# Tuning an antibody against a helix-turn-helix protein

The starting design is an antibody Fv set against a largely helical surface of a helix-turn-helix domain-containing protein from *Elizabethkingia anophelis*. Structures and binding outcomes are all predictions, untested by experiment.

Target: MIQIYTEIFGVTEKEITSEKRTRLLSDVRKIISYRLRQEGLTLKEIGYVINRHHSAVINAIKQYKDLVNDPEFKTKIEQVNLEIKKRSTHCRQLTTKLITLKNQ

Starting design: VH: EVQLVQSGAEVKKPGSSVKVSCKASGYTFTDYFMNWVRQAPGQGLEWMGEIFPEGGFTFYAQKFQGRVTITADKSTSTAYMELSSLRSEDTAVYYCARPTGDSLLDFVFHYWGQGTTVTVSS VL: DIQMTQSPSSLSASVGDRVTITCRISENVYNKLAWYQQKPGKAPKLLIYAADNLADGVPSRFSGSGSGTDFTLTISSLQPEDFATYYCQHYFGLPLTFGQGTKLEIK

Here is the predicted structure of the unmutated complex.
């Protein structure tokens, strides 16, 4: 469910899936990649969500780990955590179902 | 040929920790997740967590969060699983497992270690 | 968590029999289901992935079917080496869970 990220960060789904490489968009892609893996998506499924090859997804997750204590990045993570807690429960299943249906 | 060779059997007391090793060969260790799955005597299989050796990022089953630590040493192509605060119900065979090579099948395990028996008894 | 129930828990069969094992799942997992065979003292062996795809090196007498919440593993003509315990596994999100197992014994 990519819409939560577009609302939090004031970006569009088209921007997240584009080749555009602003710091904000790159950080958003890292957060999406990490959280979708935590929810149990495969690397290829995550790549479909953000329109990236799975090798870029791997790198995004690695960079998430490297940046968790960076103050600016940590603030972004905390915004996402708060909003997901508010909305709880169905985001992972819906995203996984959409990816599964398309890939199958 | 892909091979996963695990460390030998261990006998532990309650409250202690165990660290099981899994040495990989026959493939590029840093290109695939390594998983840990356990099986208590006479019971089914239970997924514990995964590591991606390049970068060392991990994801754990909630049941084991806080007690399990999975690590990887790229220089020796060896993954490790450490389980702390052992209890008698942690008596099990512990397997390392690597997924099939397809990126849609990250959670389907084609390659398994031989298993390591860990016995926890007072 | 996604609950998985295999049926039957055990069965006895003869060489040459057609055997059917089912896996019923509490949620729609689409085709994200695998089957494993395990012999005593051995690691599990992957048989089927994506509900109906035969893993490399698995004999063609094994087949999988189903989608959603109901899945079946079939052995068309049972061989002596097929006496083992069989597990289904979903991979539709975390945590990964396995069925409780079906023990297939010689009659």

Numbering runs sequentially along each chain. Binder residues are marked heavy or light; all others belong to the target.

Heavy Glu50 and heavy Asp106 form salt bridges with Arg37, while heavy Phe33, Phe59 and Phe107 pack against it. Heavy Phe52 and Phe57 lie along the helix carrying Ile58, Ile61, Lys62 and Lys65. Light Lys32 pairs with Glu45, and light Tyr30 and Phe92 reach the helix around Lys97.

Each variant is built on, and compared with, the best design so far: the working design.

## Histidine in place of heavy Phe52, alanine in place of heavy Phe107, aspartate in place of light Tyr91

Up, down or flat: how does this variant affect predicted binding?

Result: Far down. No reliable pose emerges. Heavy Phe52 covers Ile58, and heavy Phe107 covers Arg37 and Gly40, so both swaps plausibly sacrifice nonpolar packing. Light Tyr91 has no steady contact to lose.

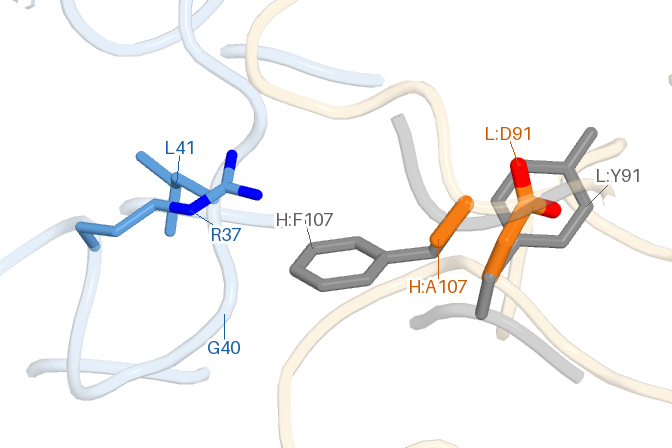
Heavy Ala107 and light Asp91 overlaid on the earlier pose near Arg37 and Gly40, with old side chains gray, new ones orange and target residues blue. These views use one predicted model apiece and draw its polar contacts as dashes; the text counts only contacts that most of the models share.

## Lysine in place of heavy Phe57, lysine in place of light Gly93, glutamate in place of light Leu94

What happens to predicted binding with these swaps?

Result: It gets much weaker, with no dependable placement. Heavy Lys57 would bring positive charge toward Lys62 and Lys65. The light swaps add charges beside the Gly40 loop, which light Leu94 packs against and light Gly93 grazes.

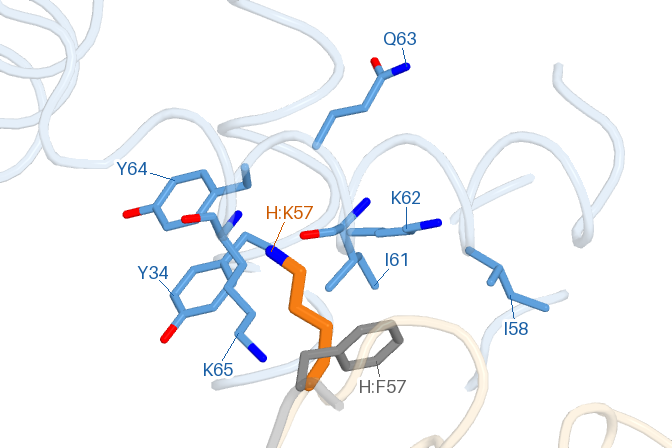
Heavy Lys57 overlaid on the earlier pose near Ile61, Lys62 and Lys65.

## Tyrosine in place of heavy Phe33, glutamate in place of heavy Asp106, isoleucine in place of light Leu94

Is this variant a predicted downgrade?

Result: Yes, a large one. The swaps are conservative, yet the pose becomes uncertain. Heavy Asp106 bonds to both Arg37 and the Leu43 backbone, and glutamate's extra carbon may spoil that geometry. Either companion swap could also contribute.

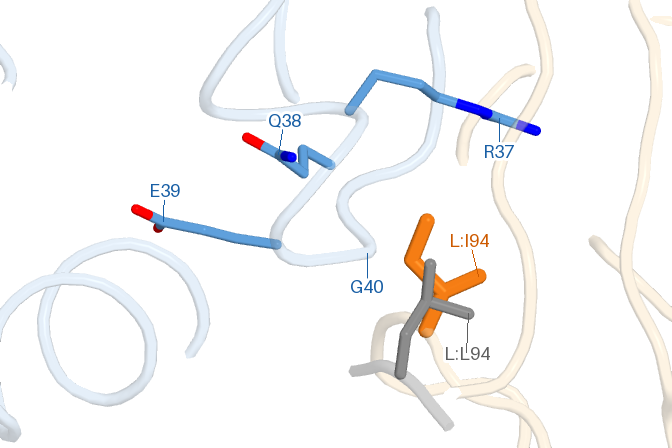
Light Ile94 overlaid on the earlier pose near Gln38 and Gly40.

## Tyrosine in place of heavy Phe52, tyrosine in place of heavy Gly55, leucine in place of heavy Phe57

Does predicted binding go up, down or stay flat?

Result: Up, and this becomes the working design. Heavy Tyr52 keeps the Ile58 contact. Heavy Tyr55 trades glycine's backbone hydrogen bond to Lys65 for packing on Ile58 and Lys62. Heavy Leu57 lets go of Ile58 but retains Ile61, Lys62 and Lys65, and heavy Ser103 gains packing on Lys44. The added ring may cover the helix better, though no swap is tested alone.

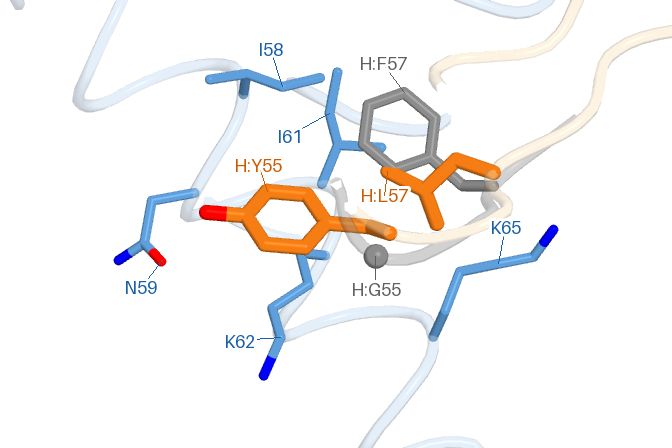
Heavy Leu57 and Tyr55 beside Ile58, Ile61, Lys62 and Lys65.

## Isoleucine in place of heavy Ser103, threonine in place of heavy Phe107, isoleucine in place of light Leu94

What becomes of predicted binding here?

Result: It weakens sharply, leaving no trustworthy pose. Heavy Ser103 sits close, its backbone bonding to Thr42, so isoleucine may crowd it. Heavy Thr107 would cover less of Arg37, and light Ile94 may disturb a backbone bond to Glu39.

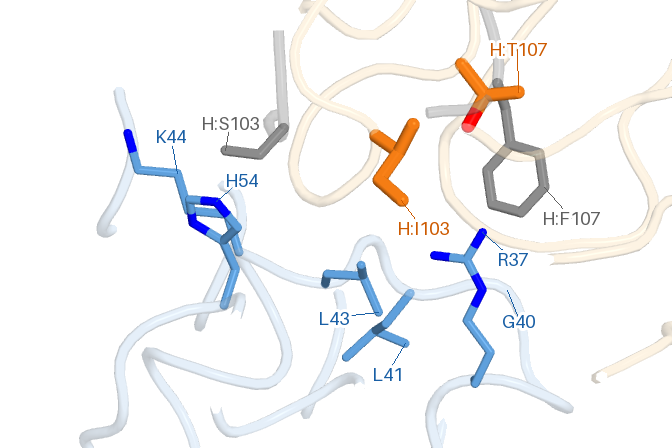
Heavy Ile103 and Thr107 overlaid on the earlier pose near Arg37 and Lys44.

## Tyrosine in place of heavy Phe33, tryptophan in place of heavy Tyr52

Should we expect a downgrade?

Result: Yes, a severe one, with no settled fit. Both existing rings touch Ile58, and heavy Phe33 also meets Arg37 and Leu43. Enlarging them together may overfill this patch.

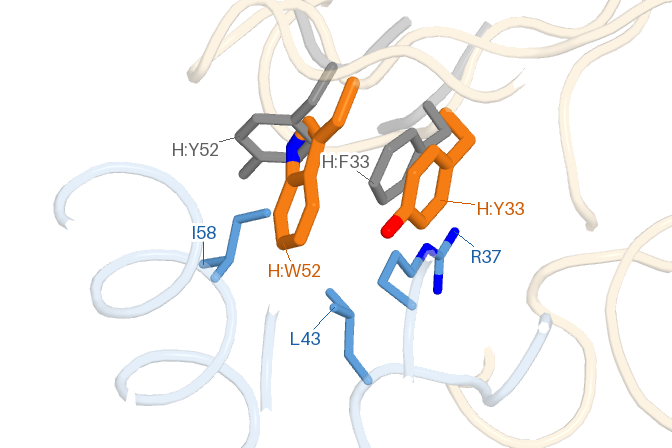
Heavy Tyr33 and Trp52 overlaid on the earlier pose near Arg37, Leu43 and Ile58.

## Valine in place of heavy Tyr52, glutamate in place of heavy Phe107, threonine in place of light Gly93

Is predicted binding up, down or flat?

Result: Far down, and the placement is unreliable. The rings on Ile58 and Arg37 are gone, and light Thr93 adds bulk near Gly40. Heavy Glu107 might seem suited to Arg37, but that arginine already has two acidic partners.

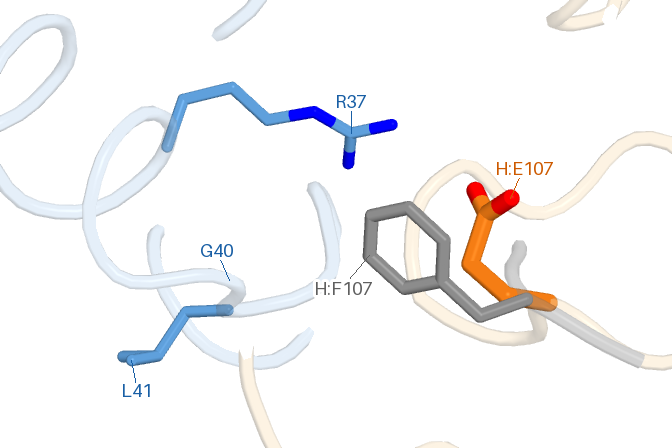
Heavy Glu107 overlaid on the earlier pose near Arg37 and Gly40.

## Phenylalanine in place of heavy Asp106, isoleucine in place of light Leu94

What do these swaps do to predicted binding?

Result: It falls steeply, with no credible pose. Phenylalanine can make neither aspartate's salt bridge to Arg37 nor its hydrogen bond to the Leu43 backbone. Light Ile94 also shifts the branch point of a side chain resting on Gly40.

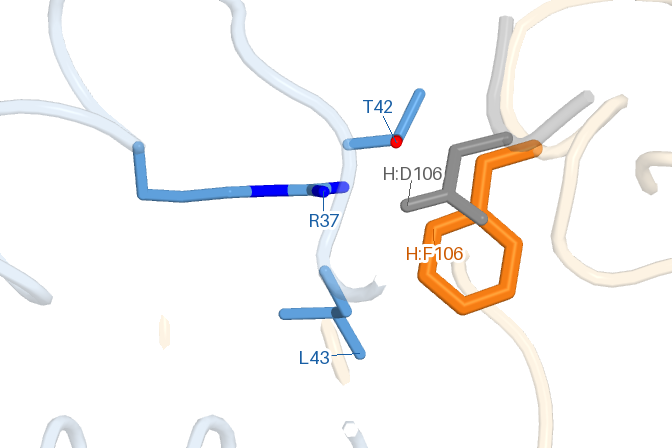
Heavy Phe106 overlaid on the earlier pose near Arg37, Thr42 and Leu43.

## Glycine in place of heavy Tyr55, phenylalanine in place of heavy Leu57, asparagine in place of light Gly93

Does this count as a predicted downgrade?

Result: Yes, a large one, without a clear pose. Both heavy swaps restore starting residues, removing the heavy Tyr55 ring from Ile58 and Lys62. Since the start does find a pose, suspicion also falls on light Asn93, which may crowd Glu39 and Gly40.

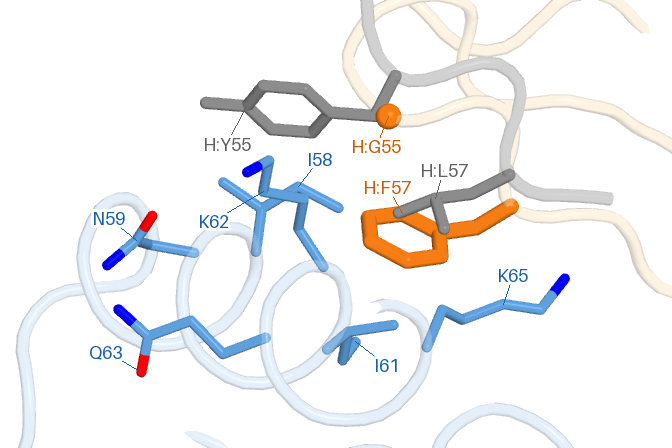
Heavy Phe57 and Gly55 overlaid on the earlier pose near Ile58, Lys62 and Lys65.

## Phenylalanine in place of heavy Asp106, asparagine in place of light Leu94

Up, down or flat for predicted binding?

Result: Far down, with the fit unresolved. Arg37 again loses an acidic partner, and a polar amide replaces leucine over Gly40. Both heavy Phe106 variants also change light Leu94, so the effects cannot be separated.

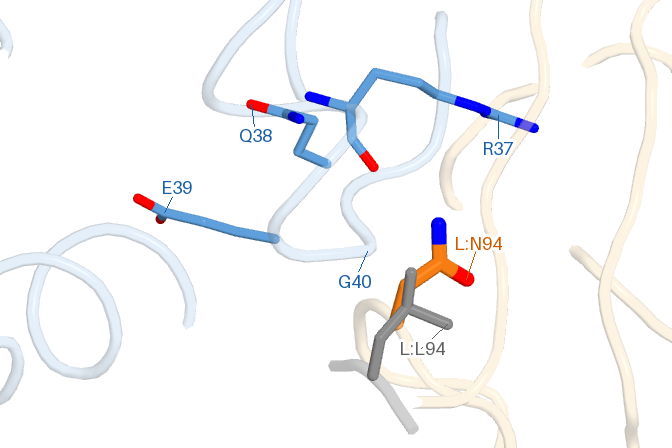
Light Asn94 overlaid on the earlier pose near Glu39 and Gly40.

## Methionine in place of heavy Leu57, glutamine in place of light Asn31

What happens to predicted binding with this pair?

Result: It gets weaker. Heavy Met57 keeps leucine's contacts and adds Ile58, but heavy Tyr55 loses Ile58. Light Gln31 drops a faint contact with Gln104. Flexible methionine may be a poor substitute for the ring on Ile58, though the contacts do not settle the cause.

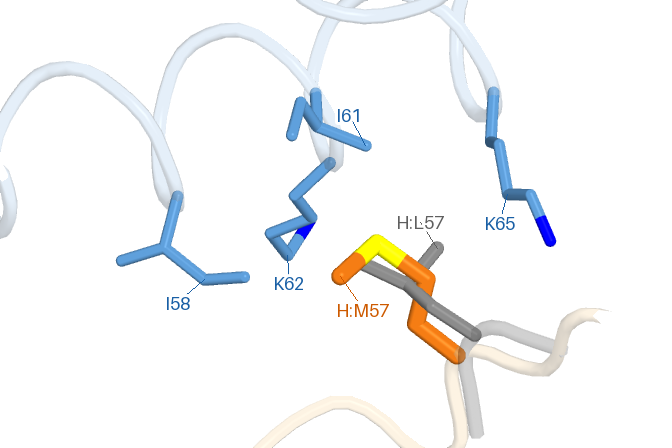
Heavy Met57 beside Ile58, Ile61, Lys62 and Lys65.

## Methionine in place of heavy Phe33, isoleucine in place of heavy Phe107

Is this a predicted step down from the working design?

Result: Yes, a long one, and no convincing pose remains. Both original rings pack on Arg37. Their replacements are still hydrophobic, which suggests that flat aromatic shape matters around this arginine.

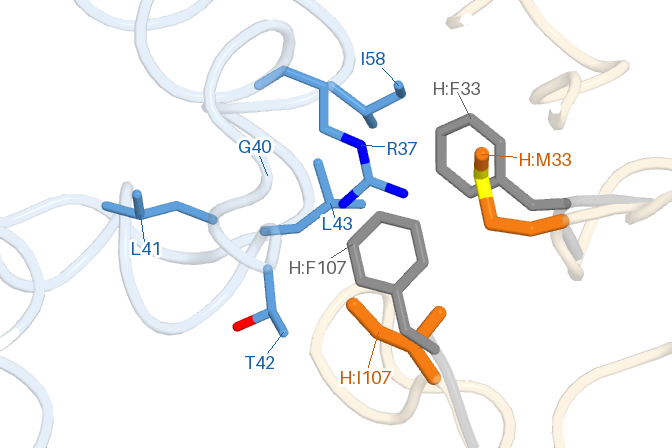
Heavy Met33 and Ile107 overlaid on the earlier pose near Arg37, Gly40 and Leu43.

## Phenylalanine in place of heavy Leu57, tyrosine in place of light Phe92

Does this variant send predicted binding up, down or nowhere?

Result: Up, and both swaps enter the working design. Heavy Phe57 regains Ile58 while holding Ile61, Lys62 and Lys65. Light Phe92 packs only on Thr96; tyrosine adds packing on the target's Arg92 and Gln93, a hydrogen bond to the Gln93 backbone, and one from its own backbone to Arg92. Heavy Ser103 gains a backbone bond with Lys44, while light Leu94 loses its bond with Glu39. Either swap, or both, may supply the gain.

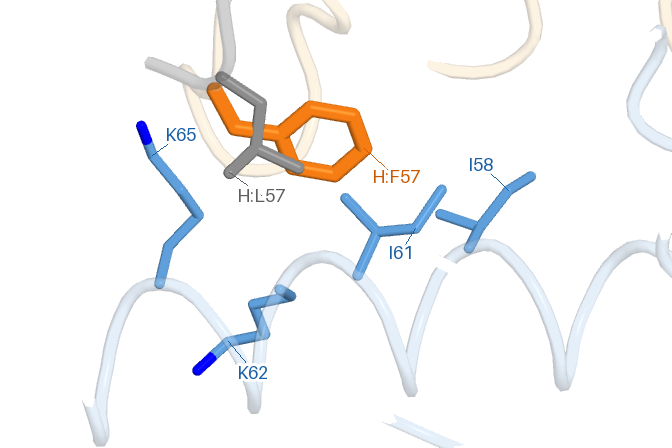
Heavy Phe57 beside Ile58, Ile61, Lys62 and Lys65.

## Histidine in place of heavy Tyr52, aspartate in place of heavy Thr100

How does predicted binding respond?

Result: It gets much weaker, and the pose is doubtful. Histidine offers Ile58 a smaller, more polar ring. Heavy Thr100 has no steady target contact, so any harm from aspartate may be indirect.

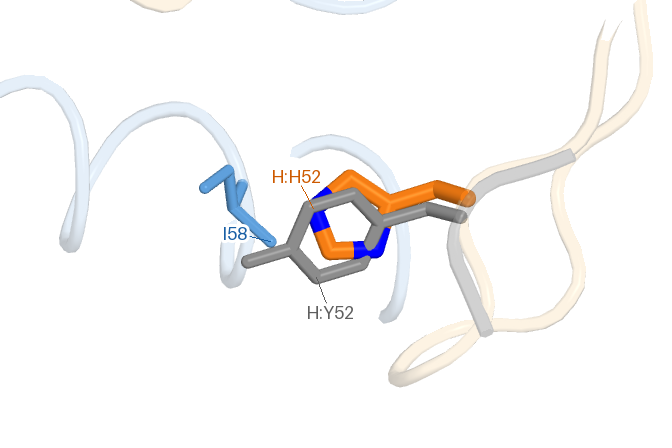
Heavy His52 overlaid on the earlier pose near Ile58.

## Serine in place of heavy Tyr55, histidine in place of light Asn31, glutamate in place of light Tyr92

Should this variant be considered a predicted downgrade?

Result: Yes, a major one, lacking a reliable fit. It removes the ring on Ile58 and Lys62 and the ring on Arg92, Gln93 and Thr96, probably costing packing on both sides. Light Asn31 has no steady contact by now.

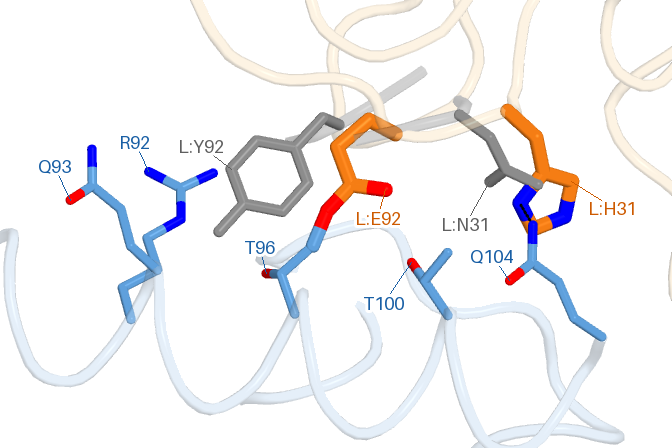
Light Glu92 and His31 with the target's Arg92, Gln93, Thr96 and Gln104.

## Arginine in place of heavy Tyr52, leucine in place of light Tyr91

Up, down or flat: where does predicted binding go?

Result: Far down, with no firm placement. Heavy Arg52 would put a charge against nonpolar Ile58. Light Tyr91 only brushes Gly40, though its ring may support neighbouring loops.

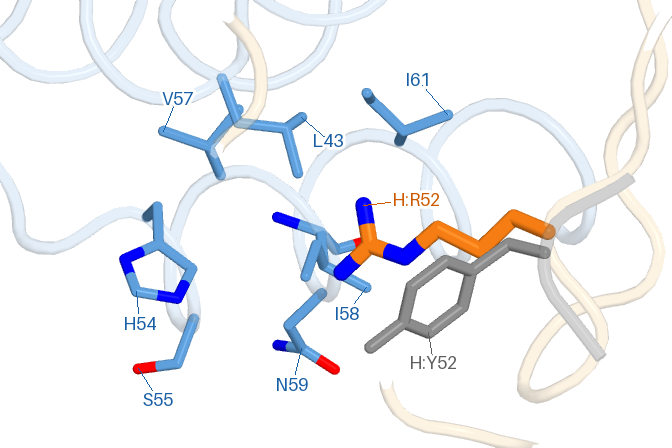
Heavy Arg52 overlaid on the earlier pose near Leu43 and Ile58.

## What this target wants

The best design carries heavy Tyr52, heavy Tyr55 and light Tyr92, with heavy Phe57 restored. It is predicted to bind far better than the start, with moderate confidence in its interface.

Final design: VH: EVQLVQSGAEVKKPGSSVKVSCKASGYTFTDYFMNWVRQAPGQGLEWMGEIYPEYGFTFYAQKFQGRVTITADKSTSTAYMELSSLRSEDTAVYYCARPTGDSLLDFVFHYWGQGTTVTVSS VL: DIQMTQSPSSLSASVGDRVTITCRISENVYNKLAWYQQKPGKAPKLLIYAADNLADGVPSRFSGSGSGTDFTLTISSLQPEDFATYYCQHYYGLPLTFGQGTKLEIK

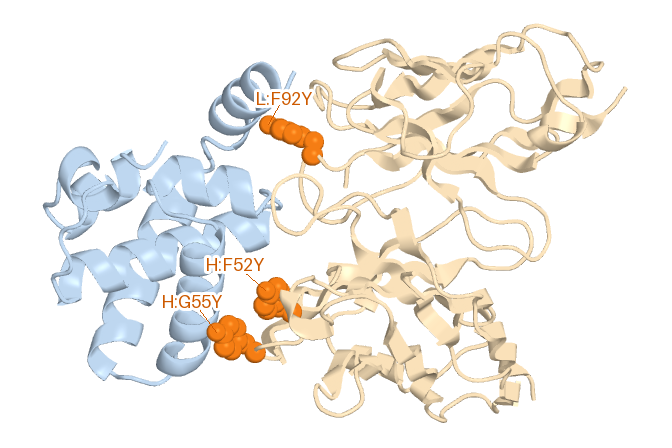
The final complex, target pale blue and binder pale orange, with changed side chains as orange spheres.

The predictions favor surrounding Arg37 with acids (heavy Glu50 and Asp106) and rings (heavy Phe33, Phe59 and Phe107). On the Ile58 helix they favor aromatic cover from heavy Tyr52, Tyr55 and Phe57, although leucine also serves at heavy 57. The best design also keeps small heavy Ser103 against the Leu43 and Lys44 backbone, light Lys32 paired with Glu45, and light Tyr92 against Arg92, Gln93 and Thr96.

The predictions disfavor variants that remove the rings around Arg37, alter heavy Asp106, put positive charge beside Ile58, or replace light Gly93 or Leu94 near the Gly40 loop. Every variant changes several residues, so these are patterns across combinations and do not prove any single swap's effect.